# A nanobody against a bacterial HMA domain

The target is a bacterial protein containing an HMA (heavy-metal-associated) domain. Its site spans parts of two helices, the adjoining loops and nearby strand residues.

Target sequence: MAAPITYRLHVDGLSCPFCAYGLEKKLGEVDGVQSLETNIKDGTVTVTMKDGAPLSEVSAKQAVKAAGFSLRKLEPVQSAPAGQTK

Starting nanobody: QVQLVESGGGLVQAGGSLRLSCVVSGSISDMNTFGWYRQAPGKQRELVAAINSADFIGYVDSVKGRFTISKDNAKKTVYLQMNSLKPEDTADYFCNLTIVDLPGPQVWGQGTQVTVSS

Co-folded model of the target and the binder:
């Protein structure tokens, strides 16, 4: 098993275009996070985990809250072809 | 009921500085974001700077390095320090409060005018 697991986090409070910095910082401190992509327009963050590491809802909720936001939903995303442009 | 009152605007020459203040009255949720917006005549209101409840801060690119948002919780006041002012910074500046955990109301102040002469 080598494929990274990707999750979509639905985040309340991403109403300002400047807010992604803190959210990405706090989520990036979660153990096992490989990369992050924030979509302000959709109010989501896509989180790619290192090989085989799951992202728990508890850890995600805590990180999102620590950044000053509220986690509405956490869902896993299929690895391909999840990377659609736009 | 929450109210926001801005002050500190005025006329200043290019290169000068002003500090805007936004005094908050009433009780607010712990999960909030304060923003400074500005609106020049004939233009849409734009977000300039924001600070959230976790003290994360953001700026529009045109003011980065020149403006600083901060808050003083003891005084229930949010500040915008504006340095190296340019004529294009001329606008009516508004304080905004957004409650993150509710699809709740935004609260706006009445605004304070900043005029930067060349």

Numbering is sequential along each chain, without an antibody scheme. All structures and binding outcomes here come from computation, and none has been measured.

In the starting model, the nanobody's CDR2 sets F56 against target Y21, G22, K25, K26 and A67, while N52 and A54 also meet target A67. M31 in CDR1 and V100 in CDR3 reach target F69, and framework residues L47 and V60 rest on target F18. Each candidate makes its replacements in the incumbent, the best nanobody so far, and is compared with it.

## The CDRs around target F18, A67 and F69

With G58P and Y59Q, predicted binding is far weaker. Both original CDR2 residues only graze target F18, and the candidate has no reliable placement on the target. Proline restricts a backbone that glycine leaves flexible, which may matter, although Y59 loses its ring at the same time.

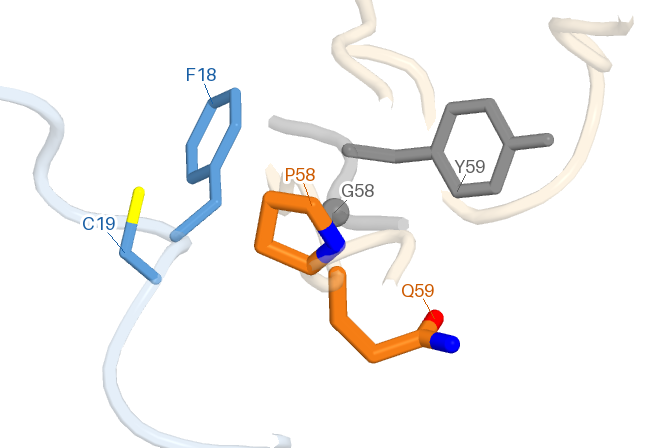
G58P and Y59Q, overlaid on the incumbent's pose near target F18 and C19, with old side chains gray, new ones orange and target residues blue. These views use one predicted model apiece and draw its polar contacts as dashes; the discussion ignores those that don't recur across predictions.

G58I with V100T scores below the incumbent. Isoleucine adds bulk beside target F18, and threonine puts a hydroxyl where V100 lies against target F69. Either could be unfavorable, but the model settles on no dependable arrangement.

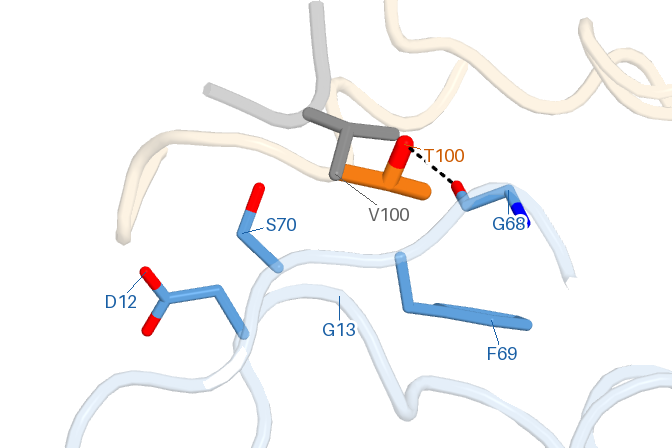
V100T with target D12, G13, G68, F69 and S70.

The pair A54V and D101S underperforms in silico. A54 sits on target A67, where a branched side chain may fit poorly, while D101 in CDR3 merely brushes target S70. The new contacts are uncertain.

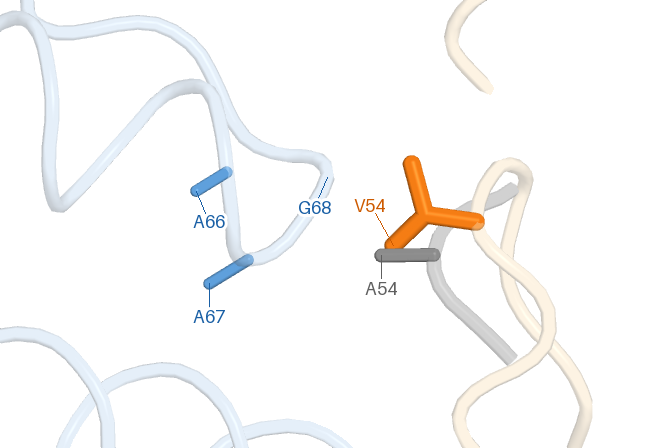
A54V beside target A66, A67 and G68.

A50F with F56Y is predicted to bind much worse, and its position on the target is unresolved. A large ring replaces A50 at the edge of target C16 and F18, and a hydroxyl joins the closely packed F56 ring. Crowding is plausible at either spot.

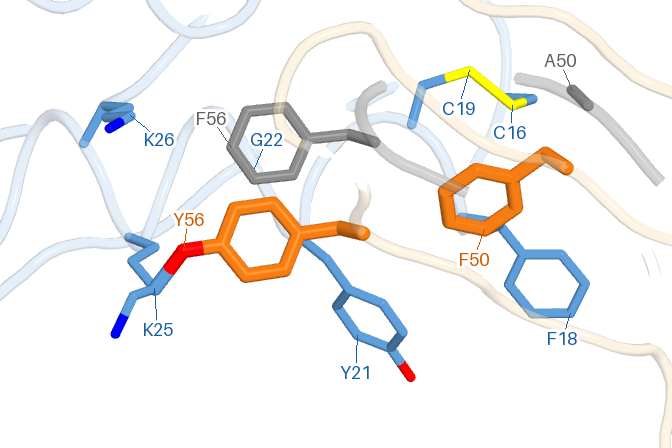
F56Y and A50F among target C16, F18, C19, Y21, G22, K25 and K26.

T33I and G58N together are inferior by the score. T33 in CDR1 has no lasting target contact, and G58 only a marginal one with target F18. With no trustworthy model of the new complex, contacts do not explain the decline.

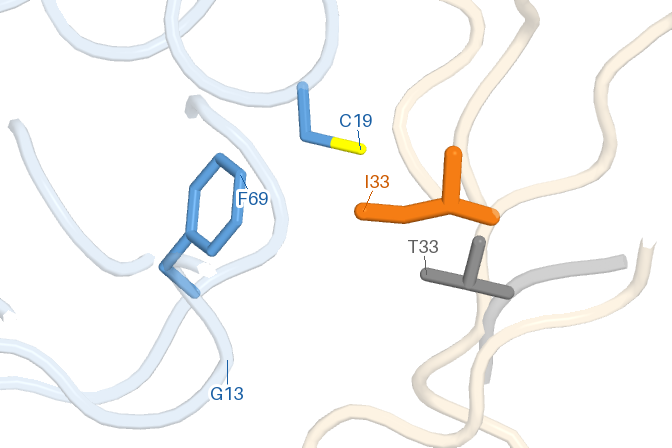
T33I near target G13, C19 and F69.

For Y59L with D101H, predicted binding is weaker. The original residues skim target F18 and S70 respectively, and the candidate cannot be placed reliably. So little contact is at stake that an indirect effect on loop shape seems possible.

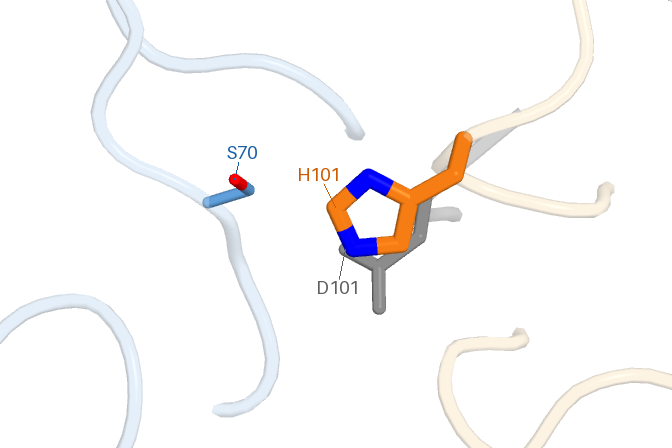
D101H beside target S70.

## Around the target's helices and adjoining loop

F56W with G58E scores far below the incumbent. F56 lies over target G22, whose lack of a side chain lets a ring approach the helix closely. Tryptophan may be too large there, and glutamate brings charge near the nonpolar target F18. No credible pose emerges to distinguish these possibilities.

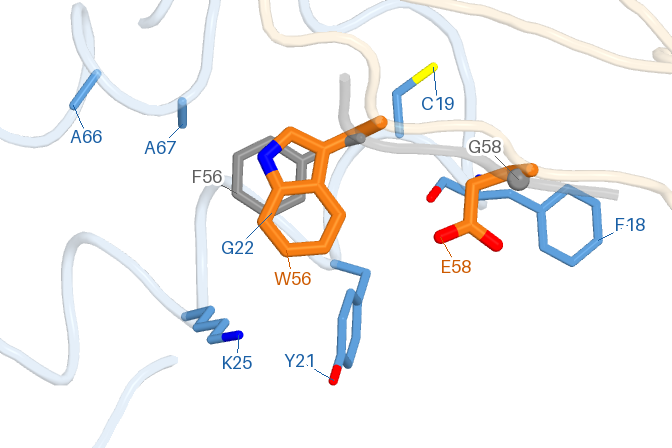
F56W and G58E with target F18, C19, Y21, G22, K25, A66 and A67.

Combining F56N and G58L greatly weakens predicted binding and leaves the docking uncertain. Asparagine is small and polar, so it is unlikely to reproduce the ring's packing on target Y21, G22 and A67. Leucine also adds bulk beside target F18.

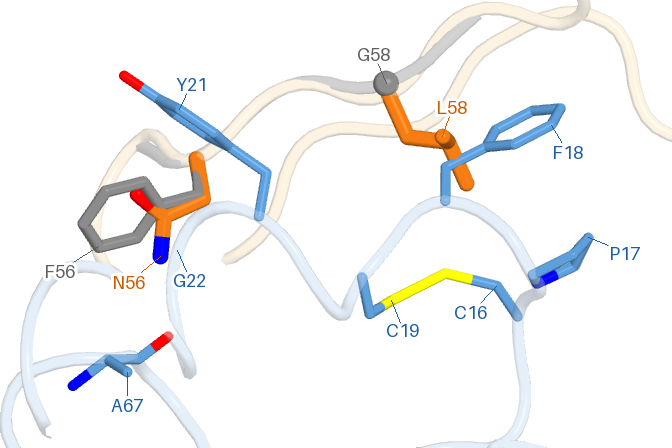
F56N and G58L, overlaid on the incumbent's pose near target C16 to C19, Y21, G22 and A67.

N52R with F56L underperforms by a wide margin in silico. In the incumbent, N52 hydrogen-bonds to the backbone of target A67. Arginine is probably too long for that geometry, and leucine lacks the flat face of F56. The candidate finds no convincing alternative fit.

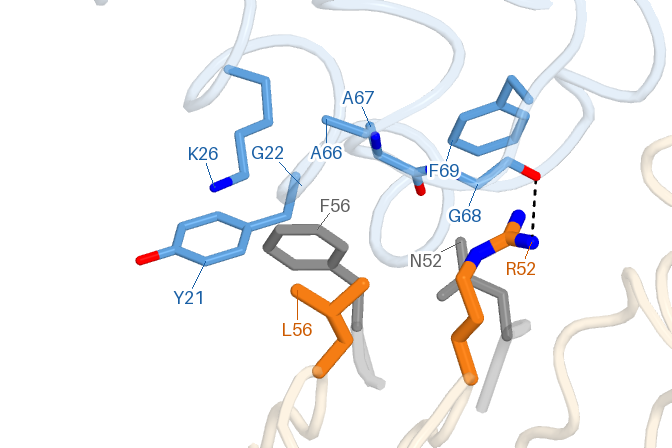
F56L and N52R with target Y21, G22, K26 and A66 to F69.

The candidate with Y59M and V100H is predicted to bind worse. Methionine replaces a ring at the fringe of target F18, and histidine puts a larger, polar group where valine meets target F69. That may spoil a nonpolar contact, though the new geometry is undetermined.

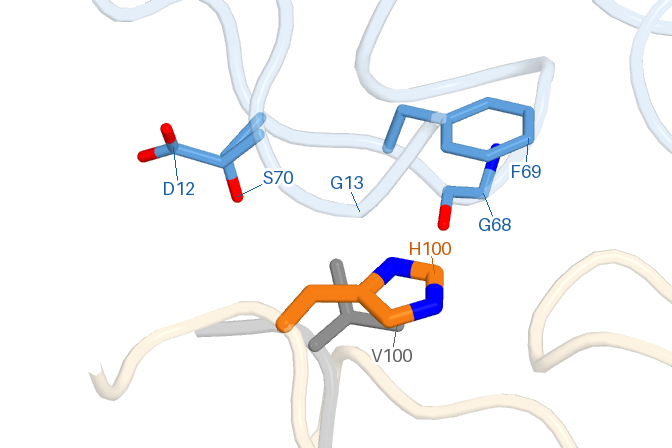
V100H near target D12, G13, G68, F69 and S70.

N52L with Y59F is far inferior by the score, and has no well-defined pose. Leucine is close to asparagine in size, but its side chain cannot hydrogen-bond to target A67. This looks more disruptive than removing the Y59 hydroxyl near target F18, but the two are not tested separately.

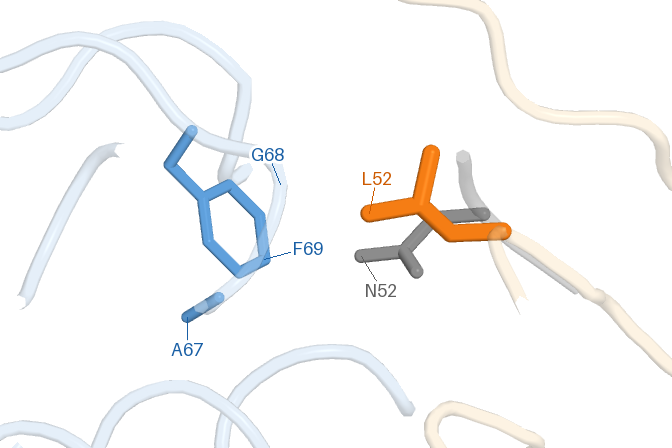
N52L, overlaid on the incumbent's pose beside target A67, G68 and F69.

With N52D and F56L, predicted binding is much weaker. Aspartate keeps asparagine's shape but loses its hydrogen-bond donor, a drawback if the partner on target A67 is the carbonyl. The F56 ring is also gone, and the complex is not modelled with confidence.

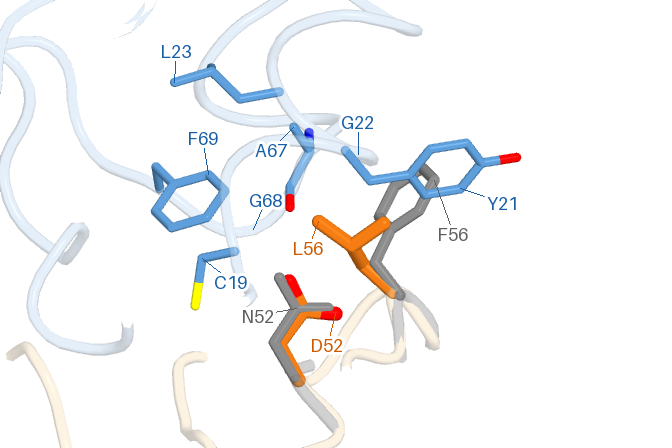
F56L and N52D, overlaid on the incumbent's pose near target C19, Y21 to L23 and A67 to F69.

## CDR2 and its neighbors near target Y21

I57L with P103G outperforms the starting design in silico. I57 has no persistent target contact, whereas L57 makes a backbone hydrogen bond to target Y21. In CDR3, G103 just reaches target D12, which P103 does not, and N52 now also packs against target C19. Moving the side-chain branch away from the backbone may let CDR2 settle, and glycine may relax CDR3. Both replacements enter the new incumbent.

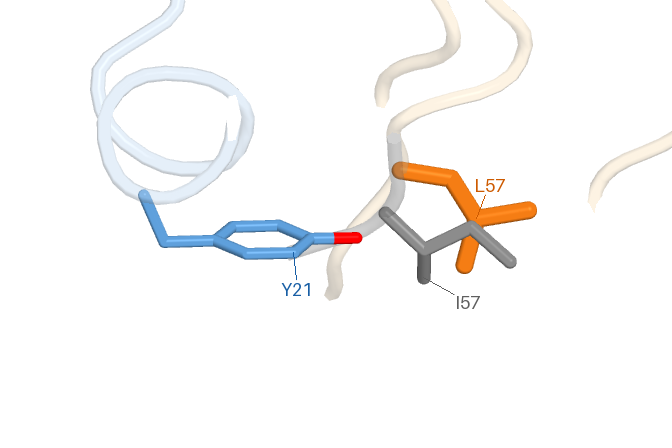
I57L beside target Y21.

N52Q with G58Y scores far below this incumbent and cannot be positioned dependably. Glutamine keeps the amide but extends it, perhaps overshooting the fit of N52 against target C19 and A67. Tyrosine also demands much more room than glycine beside target F18.

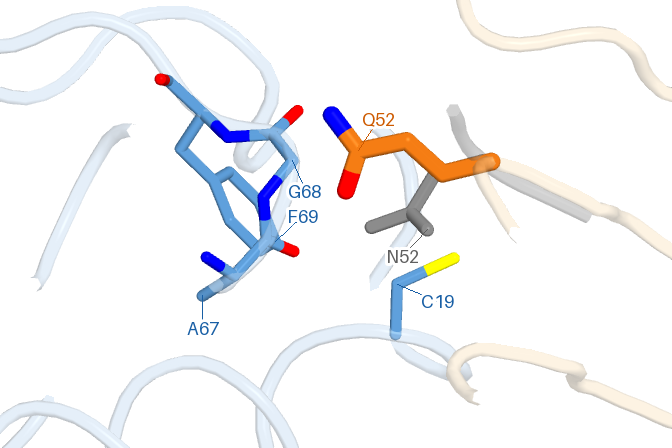
N52Q, overlaid on the incumbent's pose near target C19, A67, G68 and F69.

A54I together with the reversion L57I is predicted to bind far worse. The reversion removes the leucine whose backbone bonds to target Y21, and position 54 again presents a branched side chain to target A67. Crowding is a reasonable guess, since the new interface is unresolved.

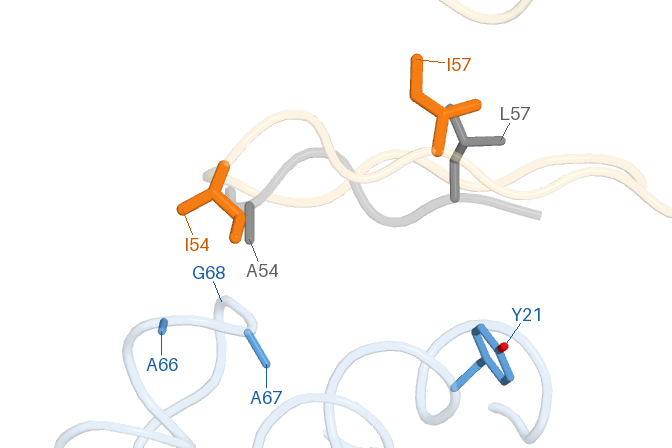
A54I and L57I with target Y21, A66, A67 and G68.

F56L with G58A is greatly inferior by the score, with no secure placement. Leucine may cover target Y21, G22, K26 and A67 less well than the ring does. Even alanine near target F18 could restrict a backbone shape that glycine allows.

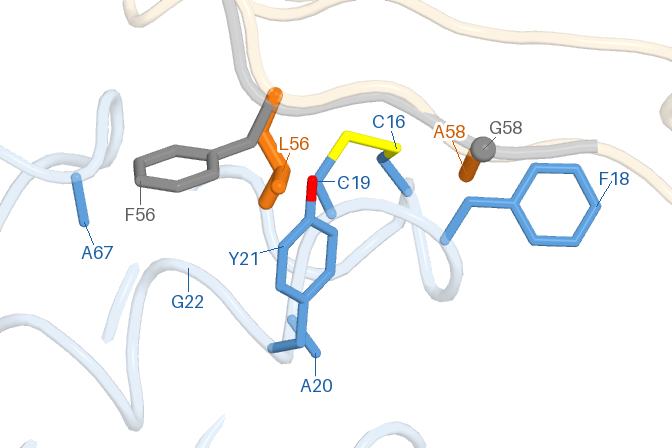
F56L and G58A, overlaid on the incumbent's pose near target C16, F18 to G22 and A67.

## CDR3 and CDR1 near target S15 and C16

L57I with T98I scores about level with the incumbent. T98 in CDR3 only grazes target S15, while the larger, nonpolar I98 packs against target S15 and C16. However, position 57 loses its bond to target Y21, and V100 loses the packing it has on target D12 in the incumbent. Gains and losses may cancel, and neither replacement is kept.

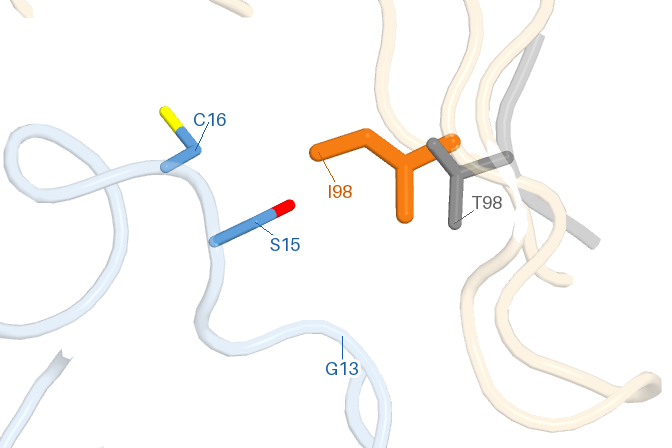
T98I near target G13, S15 and C16.

With F34Y and T98I, predicted binding is stronger. I98 again packs on target S15 and C16, this time with L57 retained. A50 gains packing on target F18, although V100 again parts from target D12. Position 34 in CDR1 has no steady contact as either residue, so any contribution from it is presumably indirect. Both replacements are carried forward.

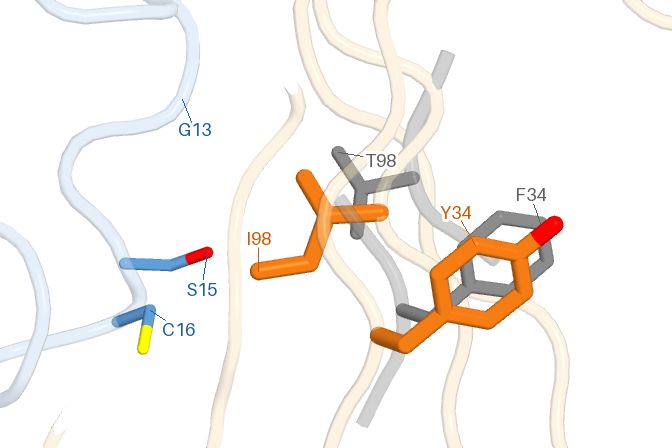
T98I and F34Y with target G13, S15 and C16.

T33V with I98Y scores above the updated incumbent. T33 by now rests on target C16, and valine keeps that contact with a methyl in place of the hydroxyl. Y98 gives up the packing of I98 on target C16, but keeps target S15 and both packs against and hydrogen-bonds to target D12. V100 regains target D12, and A50 shifts from target F18 to C16. A nonpolar group at the cysteine and a hydroxyl near the aspartate plausibly suit their partners, and both replacements stay.

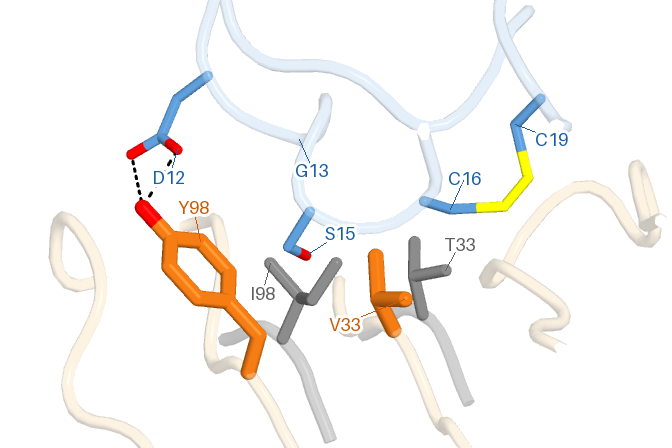
I98Y and T33V with target D12, G13, S15, C16 and C19.

## The whole interface

The best design carries T33V, F34Y, I57L, T98Y and P103G. It is predicted to bind far better than the starting nanobody, and its modelled interface is moderately confident.

Final nanobody: QVQLVESGGGLVQAGGSLRLSCVVSGSISDMNVYGWYRQAPGKQRELVAAINSADFLGYVDSVKGRFTISKDNAKKTVYLQMNSLKPEDTADYFCNLYIVDLGGPQVWGQGTQVTVSS

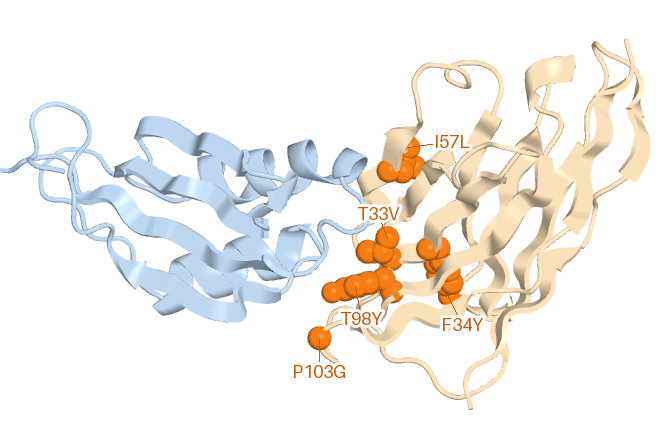
The final complex, with the target pale blue, the nanobody pale orange and side chains that differ from the start as orange spheres.

The predictions favor a CDR2 that fits closely against the target's helices. That means phenylalanine at 56 over target C19, Y21, G22, K26 and A67, asparagine at 52 bonding to the target A67 backbone, and a small alanine at 54. Leucine at 57 accompanies the backbone bond to target Y21, and glycine remains at 58.

Around this center, the models favor nonpolar cover: V33 and A50 on target C16, L47 on target P17 and F18, and M31 on target K65, G68 and F69. In CDR3, tyrosine at 98 offers both packing and a hydrogen bond to target D12, with V100 alongside on target D12 and S70.

The predictions argue against replacing N52, F56, G58 or Y59, enlarging A50 or A54, making position 100 polar, or changing D101. Every candidate that does so scores below its incumbent. Because all replacements come in pairs, these preferences are inferred from combinations, and no single replacement's effect is established.